Engineer: The target is ATP synthase subunit delta from an unclassified Elusimicrobiota bacterium.

Target sequence: MKRIAYAYAAALFSVAIEKKAQAATLEQLTAAASLMSAEKRLMVFFRNPSIPSKEKNALIERAFASMPLVKNFLLLAVRRKVVHLAGDIAAAYKVMLDQSLGQEPVTITSAVELSNDKRRQLAATLAKMLGAGVIPDFKVDPGIMAGIVIRYRDKIIDGSIKGQYEALKRSLVLI

Starting minibinder: MSSSSERDERLYSYFRKVLKKAPDDDDDDIEKAFRLARKLVRLLELDPDSEEYEEILDDDDDDDD

Structure prediction before any mutation:
């Protein structure tokens, strides 16, 4: 992901916080990025240097009139010739939003489906150990030998062979 | 209410988190990204038809290569 995309995402996110529109802005930005990805003619239009800026701006103002912050962002992105990064910018923005909510995505893979009680217990334990909210994604993969595999950021705790609940607990406490 | 100092601290913290994983990244790269983001915040808050908008865009820094 380009460093420039992070700069645009951080700027947009900072303004959205002050307008109390962080989540709405992500939805609108994602929709705009998806539209540009789906309609290659739009990208050709915005990147064509023979088309006057006034015409590019008029299209954005009509299409995004109800979304003033995303409208201004797209006007800027066309002017700075970064409209092709809209998807990368939306992805970086989402990371910033998730971090601002104090929520950590965690993937939990098990050989067999965990009961609802065990899923709740594991999520609560992880939240306590991490000191933050947890967004658990429970997956079932019969191909692992046994136990549980937890992925958190760039750490992997593979309990499939030595998949002892206690080994997992010790590993998380040491973080 | 958020101050400009609090906004700057948030911006800088985002870049430090993102750039920490690259061992080659230095404070100069973080500083360039931070200056770009501050410029972009100003532009997002301004009327695109205003003179100040055009003055900020015409800054001699080449920051969007």
């Amino acid at each position: 992901m380009k460093r420039i995309a992070y700069a645009y995402a951080a700027a947009l996110f900072s303004v959205a916080i002050e307008k109390k529109a962080q989540a709405a802005t992500l939805e609108q930005l994602t929709a705009a990025a998806s539209l540009m990805s789906a309609e290659k003619r739009l990208m050709v239009f915005f990147r064509n240097p023979s088309i006057p800026s006034k015409e590019k701006n008029a299209l954005i103002e009509r299409a995004f009139a109800s979304m003033p912050l995303v409208k201004n962002f797209l006007l800027l992105a066309v002017r700075r010739k970064v409209v092709h990064l809209a998807g990368d910018i939306a992805a970086a923005y989402k990371v910033m939003l998730d971090q601002s909510l104090g929520q950590e995505p965690v993937t939990i893979t098990s050989a067999v489906e965990l009961s609802n009680d065990k899923r709740r217990q594991l999520a609560a334990t992880l939240a306590k150990m991490l000191g933050a909210g947890v967004i658990p994604d429970f997956k079932v993969d019969p191909g692992i030998m046994a136990g549980i595999v937890i992925r958190y950021r760039d750490k992997i705790i593979d309990g499939s062979i030595k998949g002892q609940y206690e080994a997992l607990k010790r590993s998380l406490v040491l973080i | 209410m958020s101050s400009s100092s609090e906004r700057d601290e948030r911006l800088y913290s985002y870049f430090r988190k993102v750039l920490k994983k690259a061992p080659d990244d230095d404070d100069d790269d973080i500083e360039k990204a931070f200056r770009l983001a501050r410029k972009l915040v100003r532009l997002l808050e301004l009327d695109p038809d205003s003179e100040e908008y055009e003055e900020i865009l015409d800054d001699d820094d080449d920051d969007d290569d």

Analyst: All the structures and binding changes here are computed predictions, not experimental observations.

Engineer: Would Val41Ala/Asp49Gly/Asp60Leu hurt how this binder sticks to the target?

Analyst: No, it's predicted to help. In the binder's third helix, Asp60 has no steady contact, whereas Leu60 packs against target Arg80, and neighbouring Asp61 gains a salt bridge to that arginine. Ala41, in the second helix, keeps target Ala11 but loses Val15, and loop position 49 stays uninvolved. The Arg80 contacts may explain the gain, though no change is isolated. This becomes the current lead.

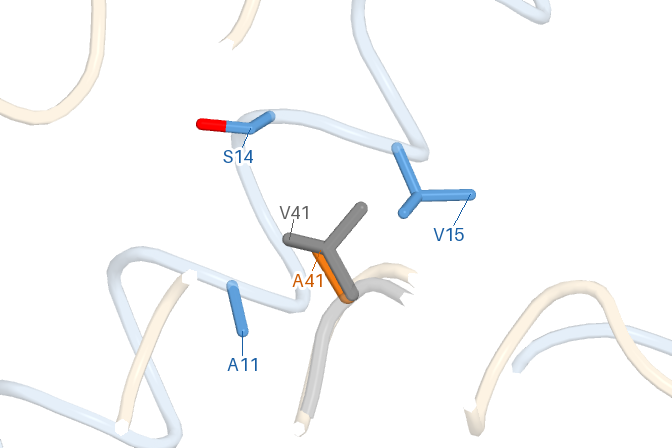
Val41Ala near target Ala11, Ser14 and Val15, with the old side chain gray, the new one orange and target residues blue. These views use one predicted model apiece and draw its polar contacts as dashes; only those that persist from model to model count as bonds in the text.

Engineer: Does Tyr14Thr/Leu40Ile improve complementarity at the interface?

Analyst: No, predicted binding is about unchanged. In the first helix, Tyr14 only grazes target Met96 and Gln99, while Thr14 packs against Met96. Ile40 keeps leucine's contacts with target Ala7 and Tyr8 and adds Ala11, but binder Leu44 trades target Leu76 for Leu69. The packing seems merely rearranged, and the lead stays.

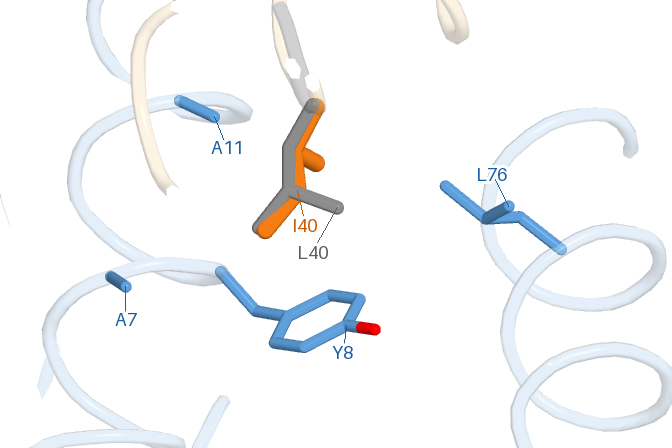
Leu40Ile beside target Ala7, Tyr8, Ala11 and Leu76.

Engineer: Does Lys21Ser/Ala22Arg improve binding?

Analyst: No, it should be roughly neutral. Both sit in the loop after the binder's first helix. Position 21 only brushes target Asp154 either way, and position 22 goes from skimming target Arg3 to skimming Met1 and Tyr6. Such glancing contacts probably contribute little.

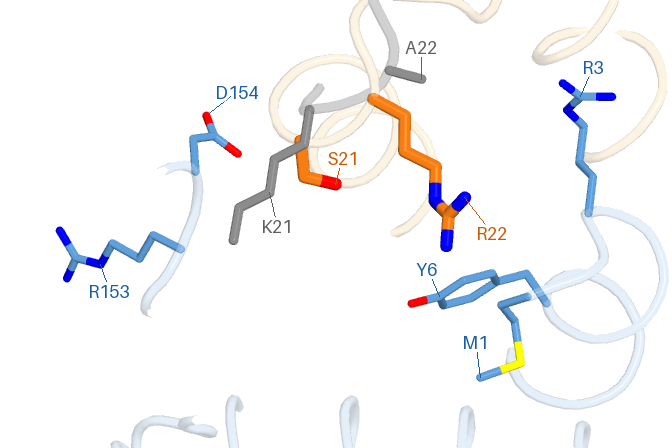
Ala22Arg and Lys21Ser with target Met1, Arg3, Tyr6, Arg153 and Asp154.

Engineer: Would Arg10Lys/Asp24Glu weaken binding?

Analyst: No, likely no real effect. Arg10, in the first helix, packs against target Ile17 and forms a salt bridge with Glu18, and lysine holds neither contact. Loop position 24 has no steady partner before or after. Binder Arg7 picks up packing against target Ser14, which may offset the loss.

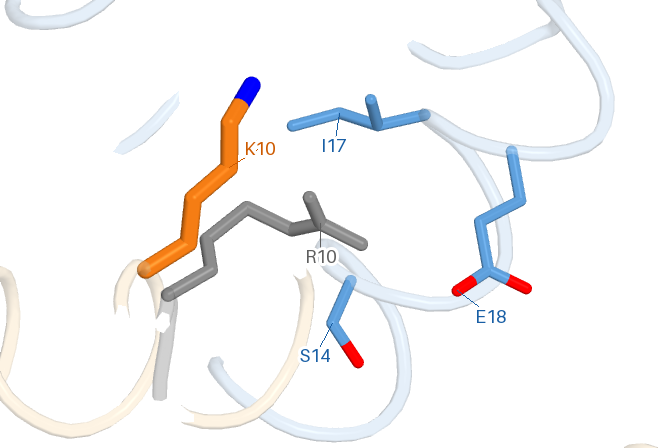
Arg10Lys near target Ser14, Ile17 and Glu18.

Engineer: Does Leu36Val/Leu43Val/Leu44Pro improve the fit to the target?

Analyst: No, predicted binding becomes far worse. In the lead, these second-helix leucines form a hydrophobic face: Leu36 meets target Ala7, Leu43 meets Leu76, and Leu44 nestles among Ala11, Leu12, Val15, Asn72, Phe73 and Leu76, with a backbone hydrogen bond to Asn72. The variant can't be placed reliably on the target, so its contacts are unknown. Valine has less reach and proline disrupts helices, making Leu44Pro a plausible culprit, though all three could contribute.

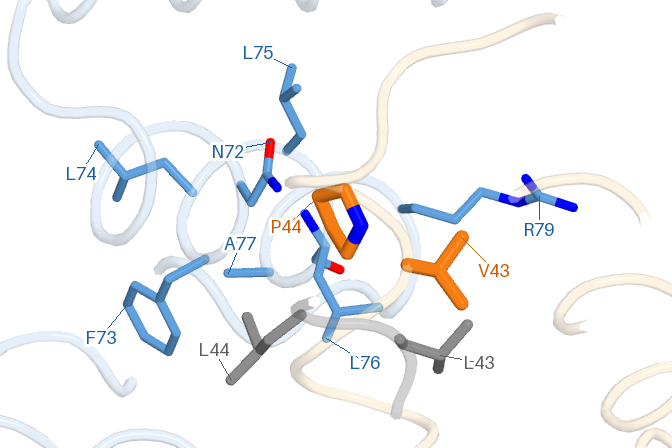
Leu44Pro and Leu43Val laid onto the earlier design's pose, near target Asn72, Phe73, Leu76 and Arg79.

Engineer: Does Arg7Gln/Tyr53Gly/Asp64Glu improve binding?

Analyst: No, it's predicted to make binding worse. In the first helix, Arg7's salt bridge to target Glu18 gives way to glutamine packing there and hydrogen bonding to Ser14. In the tail, Glu64 lacks Asp64's salt bridge to target Arg80. Gly53 loses tyrosine's light touch on target Leu76 and may loosen the third helix, where Glu54 lets go of target Arg79. The lost charge pairing is a likely cause.

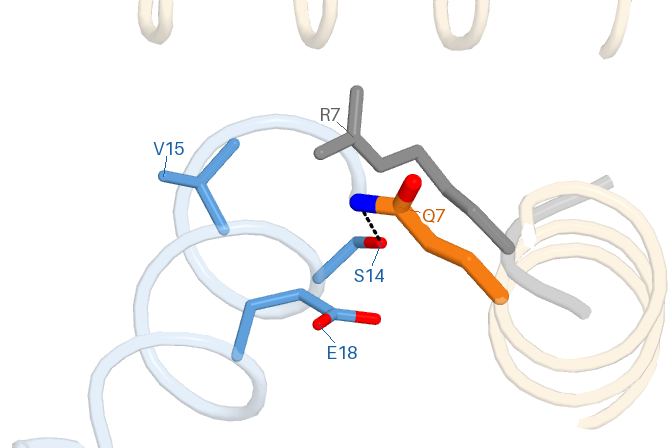
Arg7Gln beside target Ser14, Val15 and Glu18.

Engineer: Would Phe15Leu/Ala22Asn hurt how the binder sticks?

Analyst: No, it should help, actually. Phe15, in the first helix, lies against target Tyr6, Ala7 and Ala10, and leucine keeps Tyr6 and Ala10. Nearby, binder Tyr14 gains packing with target Ser14, and binder Val18 with Met96. Asn22 loses alanine's faint contact with target Arg3. Perhaps a smaller hydrophobic side chain lets the helix settle better, but the two changes aren't separated. Both carry into the new lead.

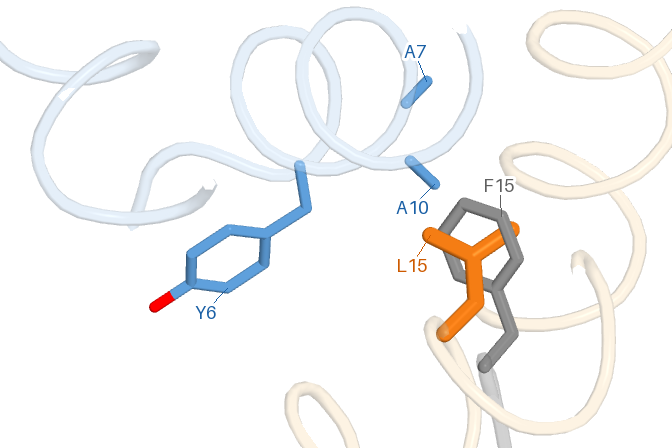
Phe15Leu against target Tyr6, Ala7 and Ala10.

Engineer: Does Ala41Val/Leu60Phe improve complementarity?

Analyst: No, modelled binding stays about the same. Position 41 meets target Ala11 and position 60 meets Arg80, before and after. Binder Leu40 gains target Ala11, while Leu44 loses its hold on Asn72. Both positions appear to tolerate larger hydrophobic residues, which also suggests that shrinking Val41 isn't the main source of the earlier gain.

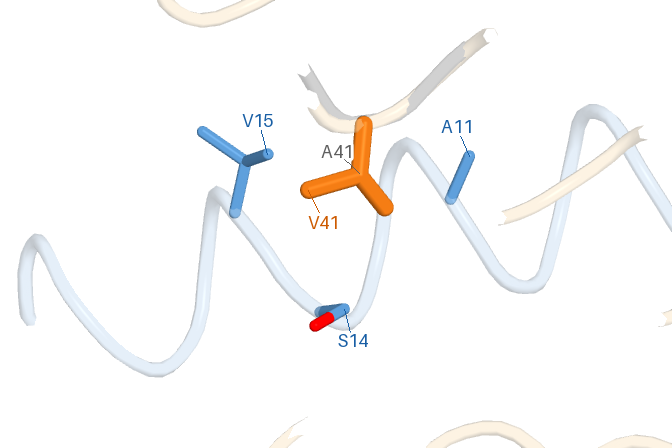
Ala41Val near target Ala11, Ser14 and Val15.

Engineer: Does Val18Met/Asp29Glu improve binding?

Analyst: Yes, it's predicted to. Late in the first helix, Val18 contacts target Tyr6 and Met96, whereas the longer methionine keeps Tyr6 and reaches Ala92 and Val95 instead. In the second helix, Glu29 retains aspartate's salt bridge to target Arg3 without its packing, and binder Lys32 now lies against that arginine. Better coverage of the hydrophobic patch is a reasonable explanation, though either change could matter. This is now the current lead.

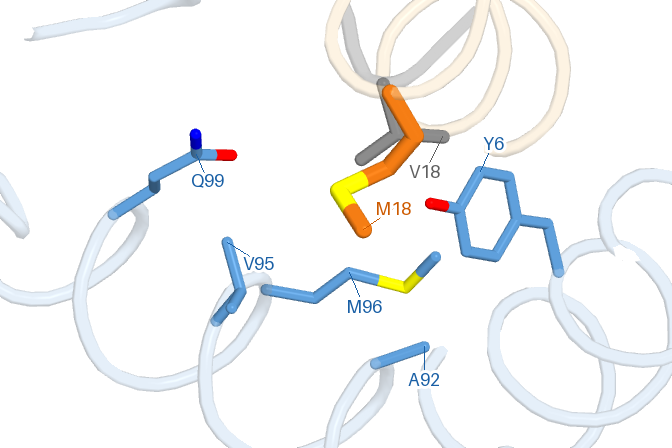
Val18Met among target Tyr6, Ala92, Val95, Met96 and Gln99.

Engineer: Would Glu9Ala/Asp47Pro/Asp59Ala be bad for binding?

Analyst: No, little effect is expected. These positions, in the first helix, a loop and the third helix, make no steady target contact in either version. Their negative charges seem dispensable, and proline appears to be tolerated in this loop. The lead stays.

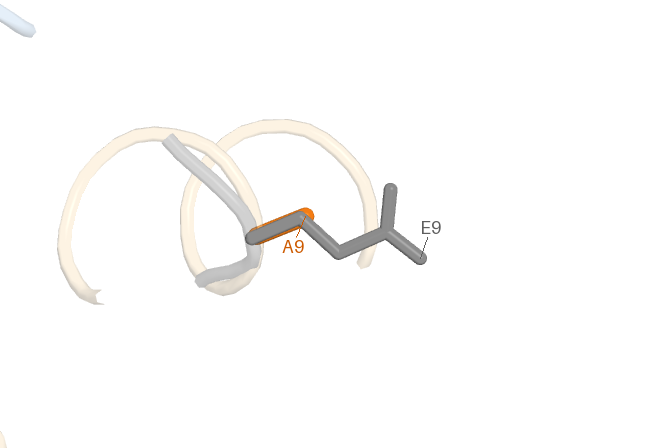
Glu9Ala, with no target residue close enough to be drawn.

Engineer: Does Leu15Ala/Glu29Arg make the surfaces match better?

Analyst: No, predicted binding worsens. Alanine loses Leu15's packing against target Tyr6 and Ala10. Arg29 replaces the salt bridge to target Arg3 with two positive charges close together. Binder Arg10 also loses its salt bridge to target Glu18. Lost packing and repulsion probably both count, but their shares are unknown.

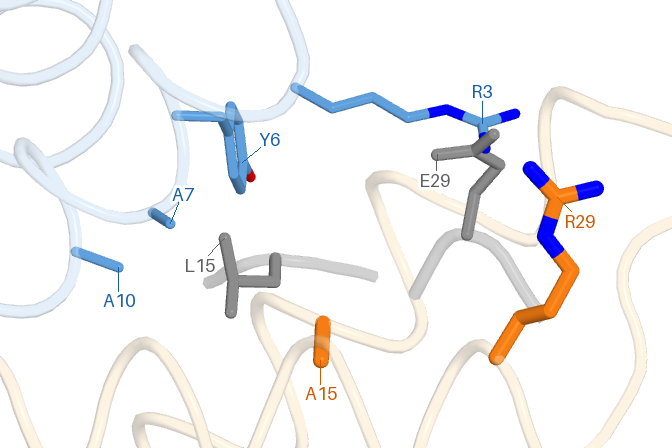
Leu15Ala and Glu29Arg with target Arg3, Tyr6, Ala7 and Ala10.

Engineer: Does Leu15Asn/Glu54Tyr/Leu60Glu improve binding?

Analyst: No, it's expected to weaken it. Polar Asn15 only skims the patch around target Tyr6 and Ala10 that leucine covers. Tyr54 packs against target Arg79 but can't replace glutamate's salt bridge. Glu60 loses leucine's contact with target Arg80, and binder Asp61 loses its salt bridge there. An acid near an arginine doesn't necessarily pair with it, and position 60 may be more useful packing along the arginine's side chain.

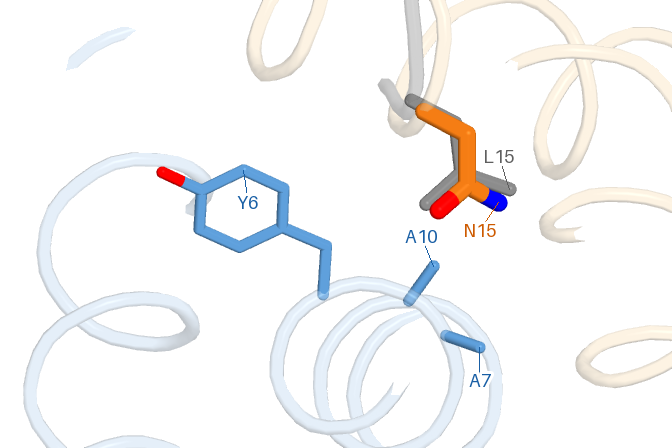
Leu15Asn beside target Tyr6, Ala7 and Ala10.

Engineer: Would Leu15Glu/Glu29Arg/Leu57Met hurt binding?

Analyst: Yes, it's predicted to hurt a great deal. Glu15 makes only faint contact with target Tyr6, Ala7 and Ala10, and Arg29 again sits near the like charge of Arg3. In the third helix, Met57 keeps leucine's packing against target Arg79 and Arg80. The drop is larger than with Leu15Ala/Glu29Arg, possibly because a charge suits this nonpolar patch even less than alanine does, though Met57 could also contribute.

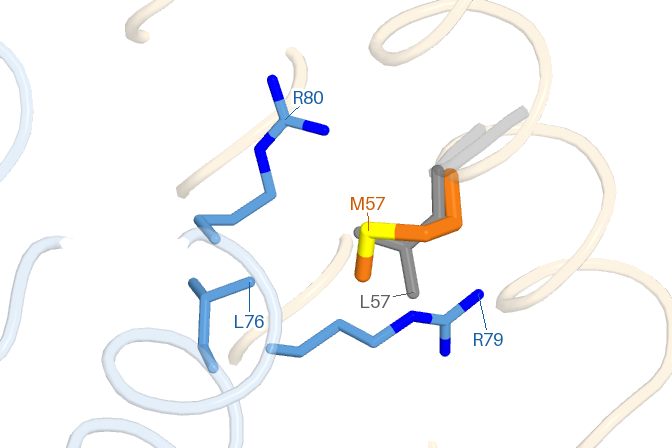
Leu57Met near target Leu76, Arg79 and Arg80.

Engineer: Does Leu11Ile/Leu19Tyr improve complementarity?

Analyst: No, computed binding is essentially unchanged. Both are in the first helix. Ile11 keeps leucine's contact with target Ser14 but drops Ala10, and Tyr19 rests against target Tyr6 as leucine does. These positions seem to accept similar or bulkier side chains without benefit.

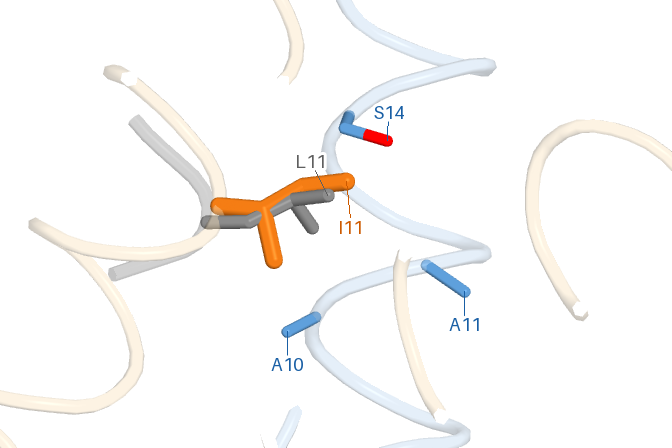
Leu11Ile beside target Ala10, Ala11 and Ser14.

Engineer: Does Leu40Ile/Asp61Glu improve binding?

Analyst: No, the prediction is roughly neutral. Ile40 again adds target Ala11 to Ala7 and Tyr8, while binder Leu44 shifts from target Leu76 to Leu69. Glu61 only brushes target Arg79 and Arg80, losing aspartate's salt bridge to the latter. That bridge alone doesn't appear essential.

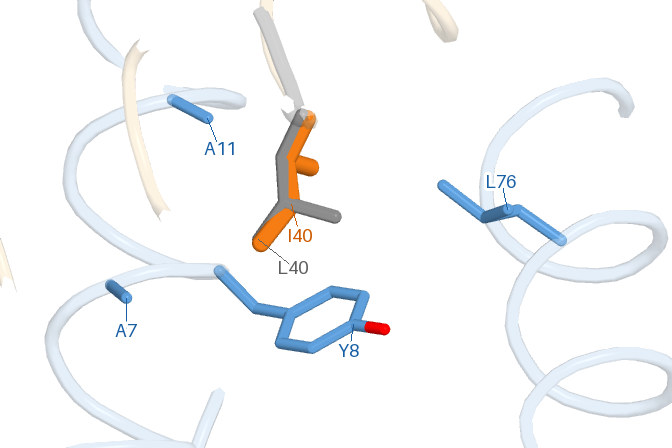
Leu40Ile with target Ala7, Tyr8, Ala11 and Leu76.

Engineer: Would Tyr14Thr/Asp24Leu loosen the binder's hold?

Analyst: No, likely no real effect. Tyr14 now contacts target Ala10, Phe13, Ser14 and Met96, and threonine keeps only Met96. Leu24, like aspartate, has no steady partner. Binder Arg10 gains target Ile17 and binder Met18 gains Met96, but the contacts don't fully explain why losing the ring costs so little.

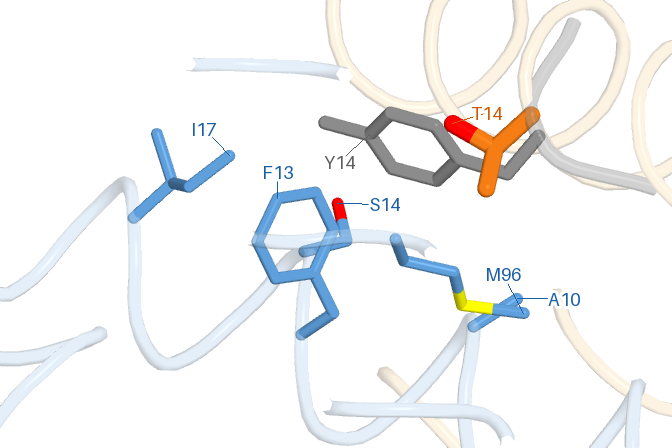
Tyr14Thr near target Ala10, Phe13, Ser14, Ile17 and Met96.

Engineer: Which design comes out best overall?

Analyst: The one carrying Val41Ala/Asp49Gly/Asp60Leu, Phe15Leu/Ala22Asn and Val18Met/Asp29Glu. It's predicted to bind far better than the starting design, with a confidently modelled interface.

Its sequence is: MSSSSERDERLYSYLRKMLKKNPDDDDDEIEKAFRLARKLARLLELDPGSEEYEEILDDLDDDDD

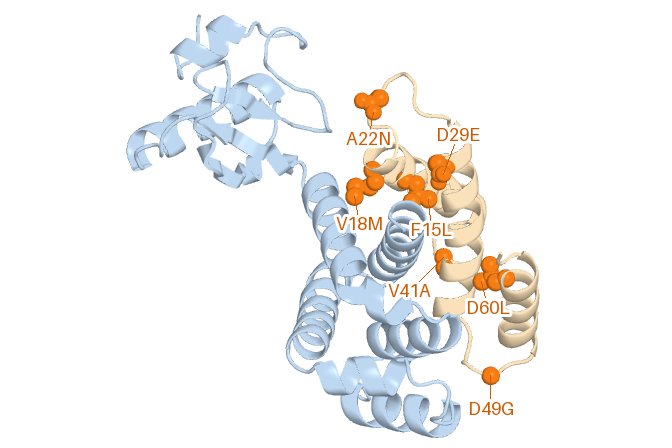
The whole final complex, with the target pale blue, the binder pale orange and side chains that differ from the start as orange spheres.

Engineer: What does this target want from a binder?

Analyst: The predictions favor hydrophobic packing along the target's helices, flanked by matched charges. Binder Leu36, Leu43 and especially the widely connected Leu44 cover the surface from target Ala7 to Leu76, with leucine or isoleucine at 40 and alanine or valine at 41. Leucine at 15 suits target Tyr6 and Ala10, and methionine at 18 reaches Ala92 and Val95. Leucine or phenylalanine at 60 lies along target Arg80.

Around that core, the favored design pairs binder Arg7 with target Glu18, Glu29 with Arg3, Glu54 with Arg79 and Asp64 with Arg80. Binder positions 9, 24, 47 and 59 look free to vary.

The predictions argue against shortening the second-helix leucines or putting proline at 44, against tiny, polar or charged residues at 15, against a positive charge at 29, and against removing several salt bridges together. Each warning comes from combined changes, so the blame on any single residue remains an inference.